Engineer: What is the target, and where does the binder sit?

Analyst: It is a phage/plasmid-like protein of the TIGR03299 family from Sphingobacteriaceae, possibly just one domain. The site is an exposed strand with a neighbouring helix and loops. None of these binders has been made or tested, and both structures and binding effects are predictions.

Engineer: The target sequence is: MAHNLAINPQNNEYSFFSRKEKAWHGLGTIVEDYPSSAEALKFAGLDYTVEKWPLFARDPQGHIADEQDVPDRFATVRTDNNAVLGTVGKEYEIIQNVDAFTFFDSVVGGEGILYETAGALGKGERIFITAKLPDYIRVGKGDCLEKYLVRP

The starting design, a 65-residue minibinder, is: MHRIYGLIVKEEKEDGSKINILVDFNNGKILEFDKFTSKEELKEKFKDADEFFKEIGIDKWEYLN

In silico complex, binder last:
């Protein structure tokens, strides 16, 4: 299966971790024990921040020298390497990678969720986190989880 | 854009099948699903679900079964 894993600019490795060696592409960081959320964030190369940057239009023919603001549209940029991840509107609320891990930590209270994998695709514009609930925790459906979600 | 998805195994039943939770952090949506949930239902509730599952290789993982 083809992969589209991002590269972690801090170490030039794939932005992906797995708790134990799996046949999934064989890429990224393999760890033996369940990591903390801080460890998982770092292992997966997800410890970057995303900002909105203004967009400008430039005449490709050079007839108009000045750049012009593009109203109400912004680039999403990861600030560790200044890569543009995409574009969004003025009202778009960015969910930071760390906030997703904070959500998962909040669900189970004490020892936290059991992180299995995490990683980034493309240049870091698509993030995935897979985990399982510990055996001693059995939350009802999605009702408990909905308490901790932040709406965009 | 910057999109974050989560996939949680909520429970593994006695027959080995799993109940899963798909989380769309950007839209604040949660979908619980299992092996009986159709692809149409998944697509209807999470428009990006097929792309997400394809990109992480979910068909090799037991999250859907």
């Amino acid at each position: 299966m083809a992969h589209n894993l991002a590269i972690n600019p801090q170490n030039n490795e794939y932005s992906f971790f797995s708790r134990k060696e799996k046949a999934w592409h064989g890429l990224g960081t393999i760890v033996e024990d369940y990591p903390s959320s801080a460890e998982a964030l770092k292992f997966a190369g997800l410890d970057y921040t995303v900002e909105k940057w203004p967009l400008f239009a430039r005449d490709p023919q050079g007839h108009i020298a000045d750049e012009q603001d593009v109203p109400d549209r912004f680039a999403t940029v990861r600030t560790d390497n200044n890569a543009v991840l995409g574009t969004v509107g003025k009202e778009y609320e960015i969910i930071q990678n760390v906030d997703a891990f904070t959500f998962f930590d909040s669900v189970v209270g004490g020892e936290g969720i059991l992180y299995e994998t995490a990683g980034a695709l493309g240049k870091g514009e698509r993030i995935f986190i897979t985990a399982k609930l510990p055996d001693y925790i059995r939350v009802g459906k999605g009702d408990c989880l909905e308490k901790y979600l932040v709406r965009p | 854009m910057h999109r974050i998805y989560g996939l949680i195994v909520k429970e593994e039943k006695e027959d080995g099948s799993k109940i899963n939770i798909l989380v769309d952090f950007n839209n604040g949506k949660i979908l619980e699903f299992d092996k009986f949930t159709s692809k149409e239902e998944l697509k209807e509730k999470f428009k990006d679900a097929d792309e997400f599952f394809k990109e992480i290789g979910i068909d090799k993982w037991e999250y859907l079964n």

How do they meet?

Analyst: The binder's first strand pairs, backbone to backbone, with target E125 to L133. Binder I4, I8 and F25 cover a hydrophobic patch that includes target A100, F103 and F104, while the binder's helix lies against target W24, L121, R126 and F128.

Engineer: The first step is N27K, in a binder loop. What happens?

Analyst: It is level with the parent sequence, our best design so far, by the score. Neither asparagine nor lysine holds a steady contact with the target, and the change is not kept.

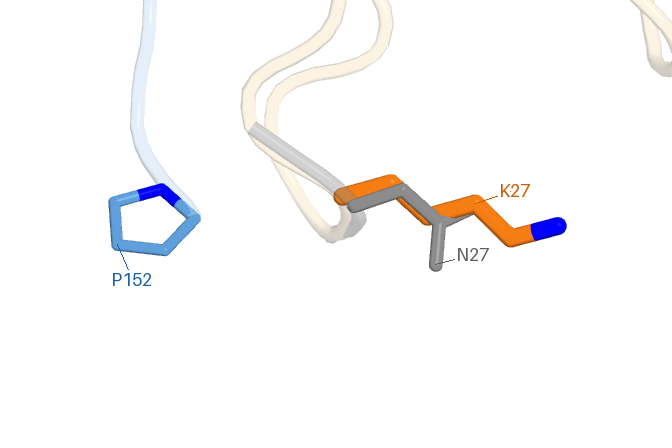
Binder N27K near target P152, with the old side chain in gray, the new one in orange and target residues in blue. Each close-up shows one of several predicted models, with close polar atoms joined by dashes; a bond that most other predictions lack is treated as absent in the text.

Engineer: What about F25I, in the same loop?

Analyst: That is expected to reduce affinity sharply. Phenylalanine rests on target A100, F103 and F104, whereas isoleucine misses F103. The pose also shifts, and binder N26 loses its hydrogen bond to target Y92. A side chain that branches so near the backbone may fit this patch poorly.

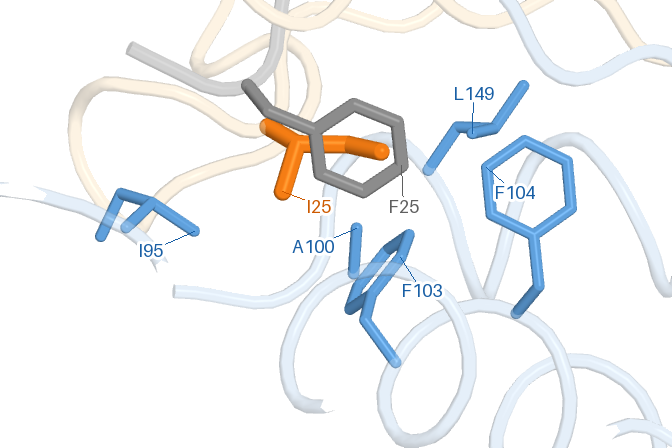
Binder F25I with target I95, A100, F103, F104 and L149.

Engineer: And E51L with E55D, both in the helix?

Analyst: The pair is far inferior by the score. Both glutamates formed salt bridges with target R126, and the variant has no reliable pose. Leucine removes one charge and aspartate shortens the other's reach, which may matter, but their effects cannot be separated.

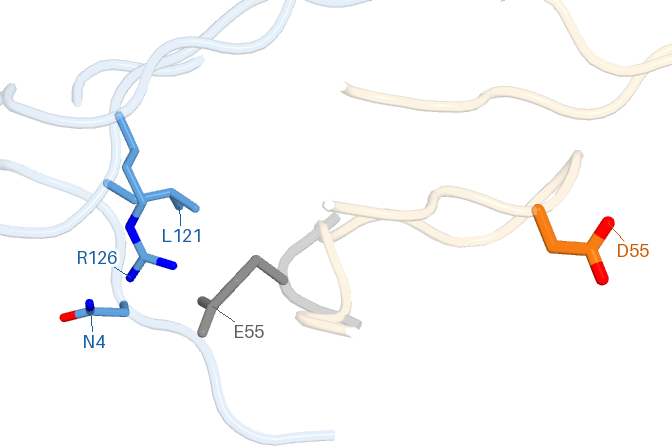
Binder E55D, laid onto the earlier design's pose, with target N4, L121 and R126.

Engineer: How does Y5S, in the first strand, fare?

Analyst: Predicted affinity is essentially unchanged. Serine keeps tyrosine's backbone hydrogen bonds to target I127 and I129, so the pairing apparently does not need the ring.

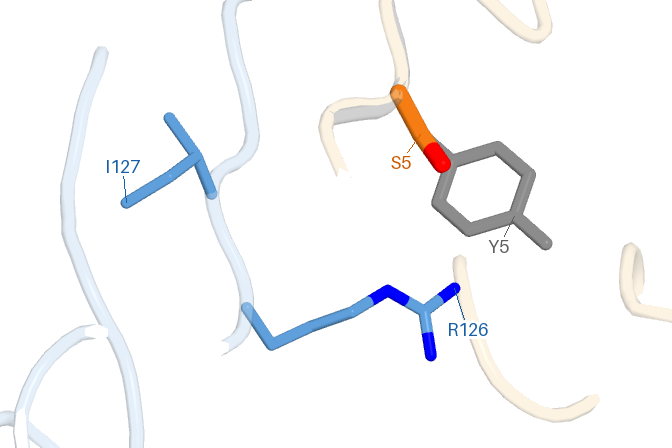
Binder Y5S with target R126 and I127.

Engineer: What does I56E do at the end of the helix?

Analyst: By the score, it ties with the parent sequence. Isoleucine lay on target F128 and made a backbone hydrogen bond to W24. Glutamate instead touches target L121 and forms a salt bridge with R126, while binder I58 takes over W24 and F128, perhaps evening out the trade.

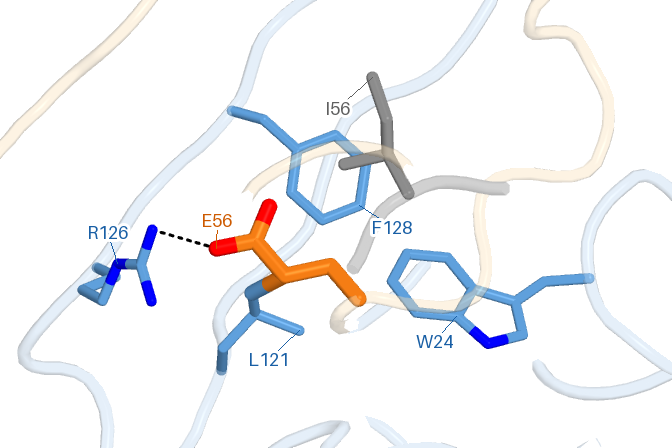
Binder I56E, with the old binder laid onto the new pose, beside target W24, L121, R126 and F128.

Engineer: Next are G28E and Y63N together.

Analyst: They leave expected affinity about where it was. Binder position 28, in the third strand, only grazes the target either way. In the tail, asparagine gives up tyrosine's hydrogen bond and packing with target T130, suggesting those are dispensable.

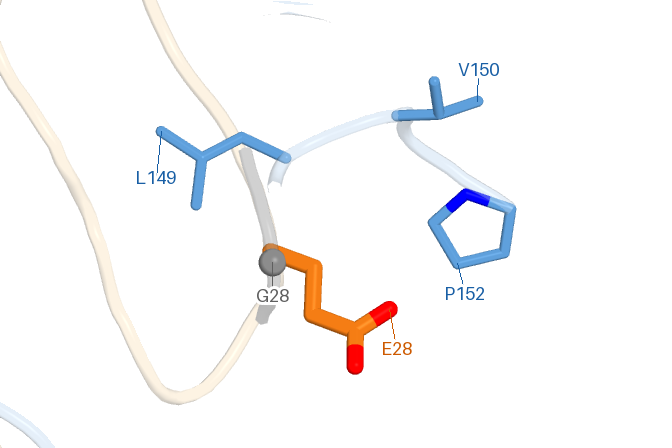
Binder G28E with target L149, V150 and P152.

Engineer: What about F25L with I30H?

Analyst: Neither superior nor inferior by the score. Leucine keeps all three of phenylalanine's partners, target A100, F103 and F104, so an aromatic ring seems unnecessary. In the third strand, histidine retains target L149 but loses E146.

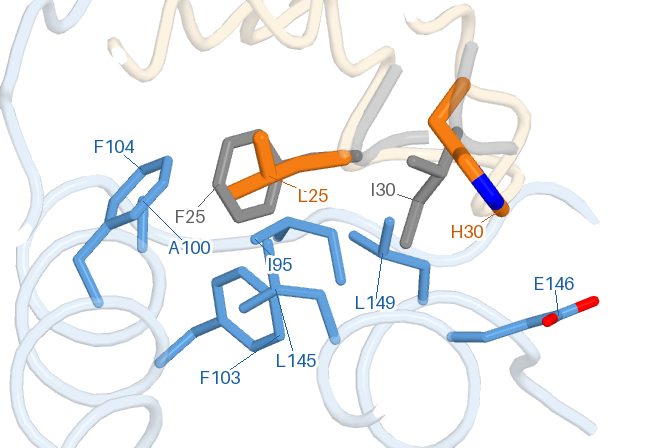
Binder F25L and I30H with target I95, A100, F103, F104, L145, E146 and L149.

Engineer: Does R3Q, in the first strand, alter anything?

Analyst: No real shift in affinity is expected. The backbone bonds to target E125 and I127 persist, and glutamine adds a hydrogen bond to R126 without evident benefit.

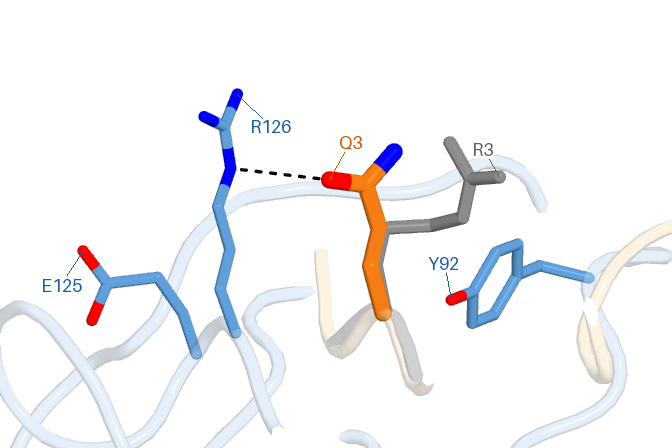
Binder R3Q with target Y92, E125 and R126.

Engineer: And the neighbouring changes Y5L and G6R?

Analyst: Together they are expected to reduce affinity greatly. Binder Y5 paired with target I127 and I129, and G6 lay just within reach of F104 and I129. Now no dependable pose emerges. Arginine may be too bulky and charged for that hydrophobic space, though either change could be responsible.

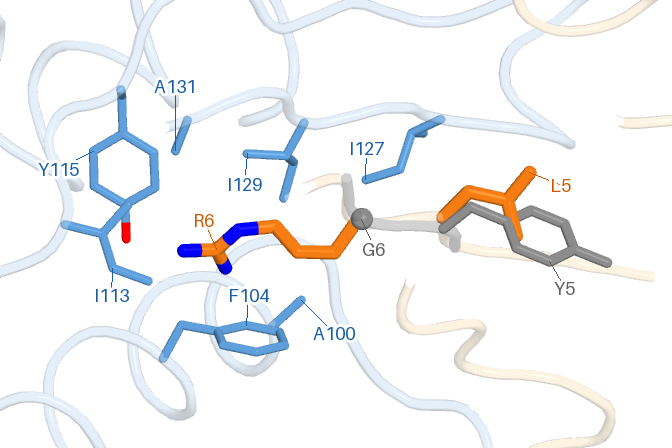
Binder G6R and Y5L with target A100, F104, I113, Y115, I127, I129 and A131.

Engineer: How about G57K, just after the helix?

Analyst: It is comparable by the score. Glycine brushed target M1 and W24, and lysine finds no lasting partner. The parent sequence is still the starting design.

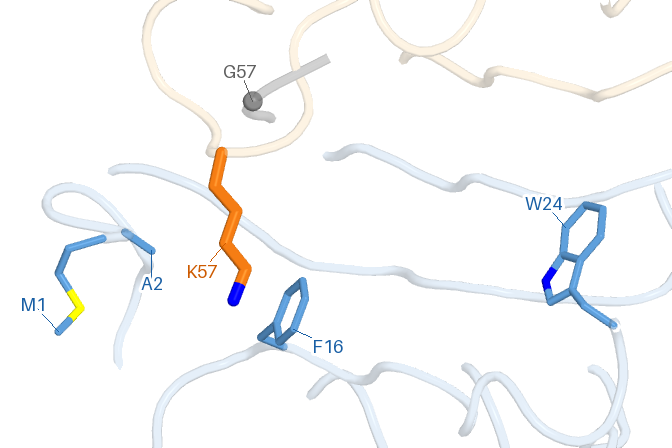
Binder G57K with target M1, A2, F16 and W24.

Engineer: What comes of F25L with F52T?

Analyst: This pair is expected to enhance affinity, and it becomes the parent sequence. Leucine keeps target A100 and F103 and exchanges F104 for I95. In the helix, threonine trades phenylalanine's packing on target F128 for a hydrogen bond to R126, and binder I56 gains target L121. A small polar group may suit the arginine's surroundings, but neither change appears alone, so the credit stays with the pair.

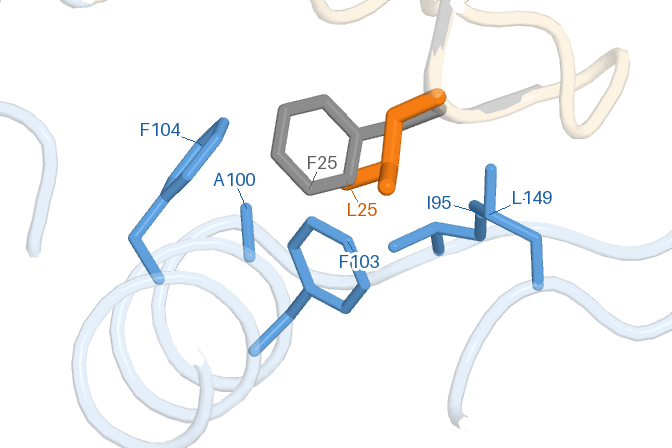
Binder F25L with target I95, A100, F103, F104 and L149.

Engineer: On that background, what does M1F do at the binder's tip?

Analyst: It is inferior by the score. Methionine lay against target V88 and Y92, with backbone bonds to T76 and L85. Phenylalanine keeps the T76 bond but loses the rest and moves onto target E125 and R126. The rigid ring may not fit where the flexible chain did.

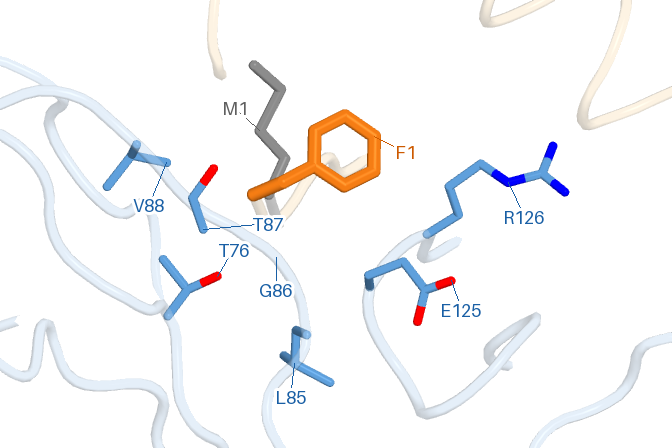
Binder M1F with target T76, L85, G86, T87, V88, E125 and R126.

Engineer: And I56V?

Analyst: Valine is superior by the score and is carried forward. It touches target W24, L121 and F128, as isoleucine did, and adds a backbone hydrogen bond to W24. Being one carbon smaller may let the helix end settle closer.

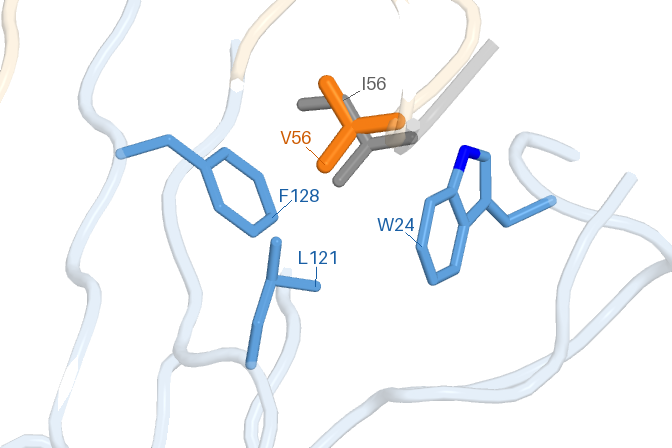
Binder I56V with target W24, L121 and F128.

Engineer: Now N27K together with V56I?

Analyst: A large reduction in affinity is expected. Restoring isoleucine drops the bond to target W24, lysine only skims target R151, and binder M1 loses its pairing with target L85. This step alone cannot apportion the loss.

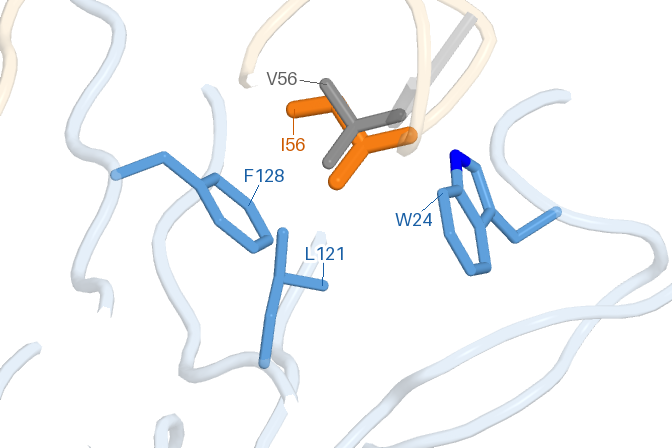
Binder V56I with target W24, L121 and F128.

Engineer: Then what about N27K by itself, keeping V56?

Analyst: It too is far inferior by the score, although it was neutral in the starting design. Position 27 has no stable contact before or after, so local contacts do not explain this. Elsewhere, binder M1 loses target L85 and binder L25 loses target I95. Tolerance of a change evidently depends on the background.

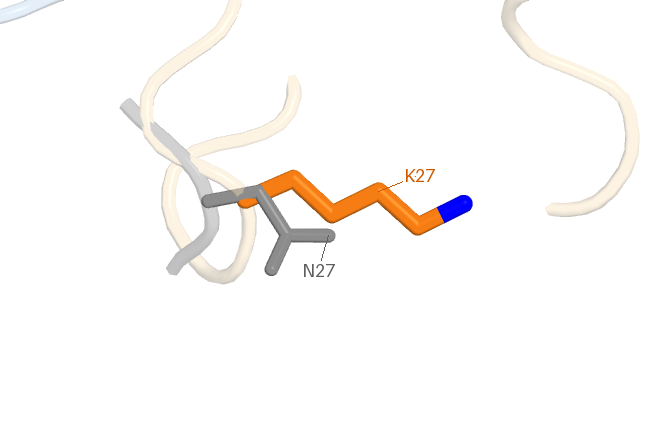
Binder N27K, with no target residue close enough to be drawn.

Engineer: How does D48E, in the helix, compare?

Analyst: Expected affinity holds steady, and the parent sequence stays. Both side chains are acidic, and neither engages the target consistently.

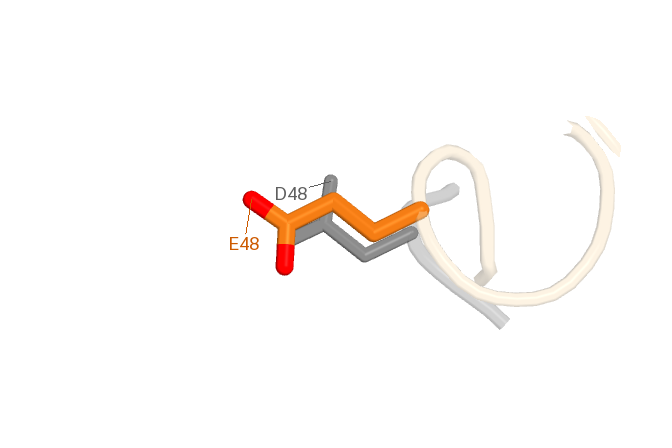
Binder D48E, with no target residue close enough to be drawn.

Engineer: What about reversing a first-strand charge with K10E?

Analyst: That is expected to reduce affinity. Lysine rested on target L133, whereas glutamate forms a salt bridge with R138 and a hydrogen bond to the V139 backbone. Meanwhile binder V9, L25 and F53 lose packing on target K132, I95 and T130, respectively. The new polar contacts may not repay those losses.

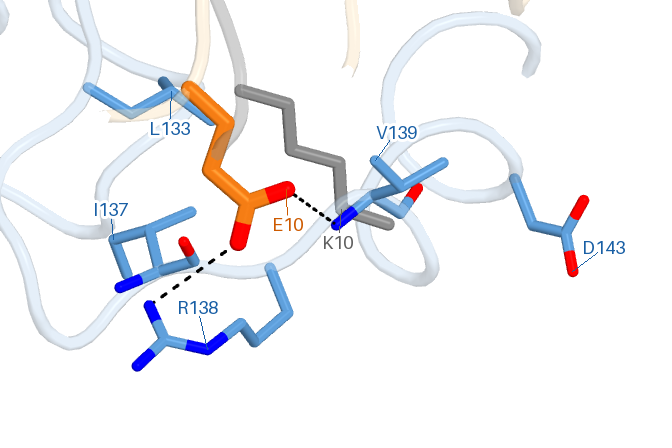
Binder K10E with target L133, I137, R138, V139 and D143.

Engineer: And V56W?

Analyst: Tryptophan is inferior by the score. It keeps target L121 and F128 and reaches F16, A118 and G119, but gives up valine's packing and backbone bond with W24. Its bulk probably displaces the helix end, since binder F53 also loses target T130.

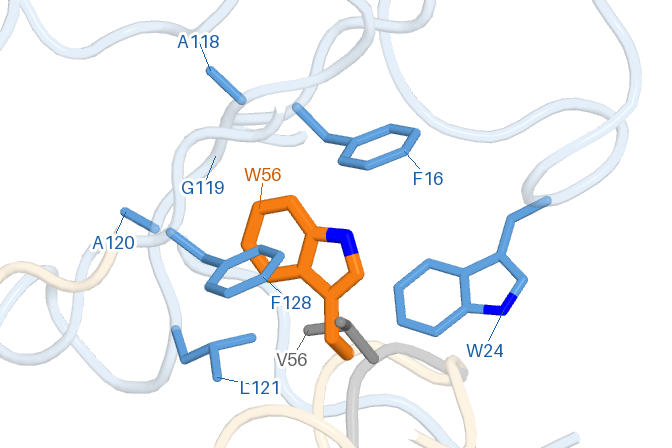
Binder V56W with target F16, W24, A118, G119, A120, L121 and F128.

Engineer: What happens with Y5L and K60Q?

Analyst: They are expected to reduce affinity substantially. Leucine preserves the backbone bonds to target I127 and I129. In the tail, glutamine bonds to target T130, where lysine only grazed E116. However, the pose moves, and binder M1, V23 and L25 lose target L85, F104 and I95, respectively. Both variants containing Y5L fare badly, but it is never isolated.

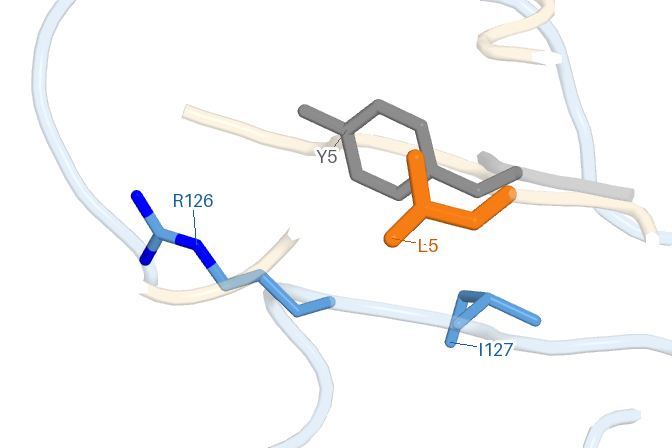
Binder Y5L with target R126 and I127.

Engineer: Which design is best overall?

Analyst: The one carrying F25L, F52T and I56V. It is superior to the start by the score, and its interface is predicted with confidence.

Its sequence is: MHRIYGLIVKEEKEDGSKINILVDLNNGKILEFDKFTSKEELKEKFKDADETFKEVGIDKWEYLN

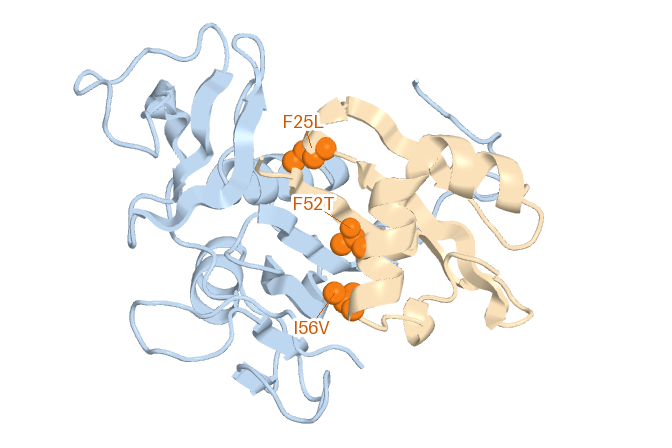
The whole final complex, with the target in pale blue, the binder in pale orange and side chains that differ from the start as orange spheres.

Engineer: So what does this target want from a binder?

Analyst: The predictions favor a strand paired with target E125 to L133 through the backbone of binder residues 3, 5, 7 and 9, with hydrophobic I4 and I8 alongside. At the binder's tip, they prefer methionine to phenylalanine, and losing its bond to target L85 repeatedly accompanies poorer outcomes. Binder position 25 suits leucine or phenylalanine reaching target F103.

In the helix, they favor small, hydrophobic V56 against target W24, L121 and F128. Target R126 is met by acidic E55 and by polar T52, whose benefit is seen only together with L25.

They disfavor F25I, V56W, K10E and, in the improved background, N27K, as well as E51L with E55D and Y5L with either G6R or K60Q. An added hydrogen bond or salt bridge does not ensure better predicted affinity, especially when existing packing is lost.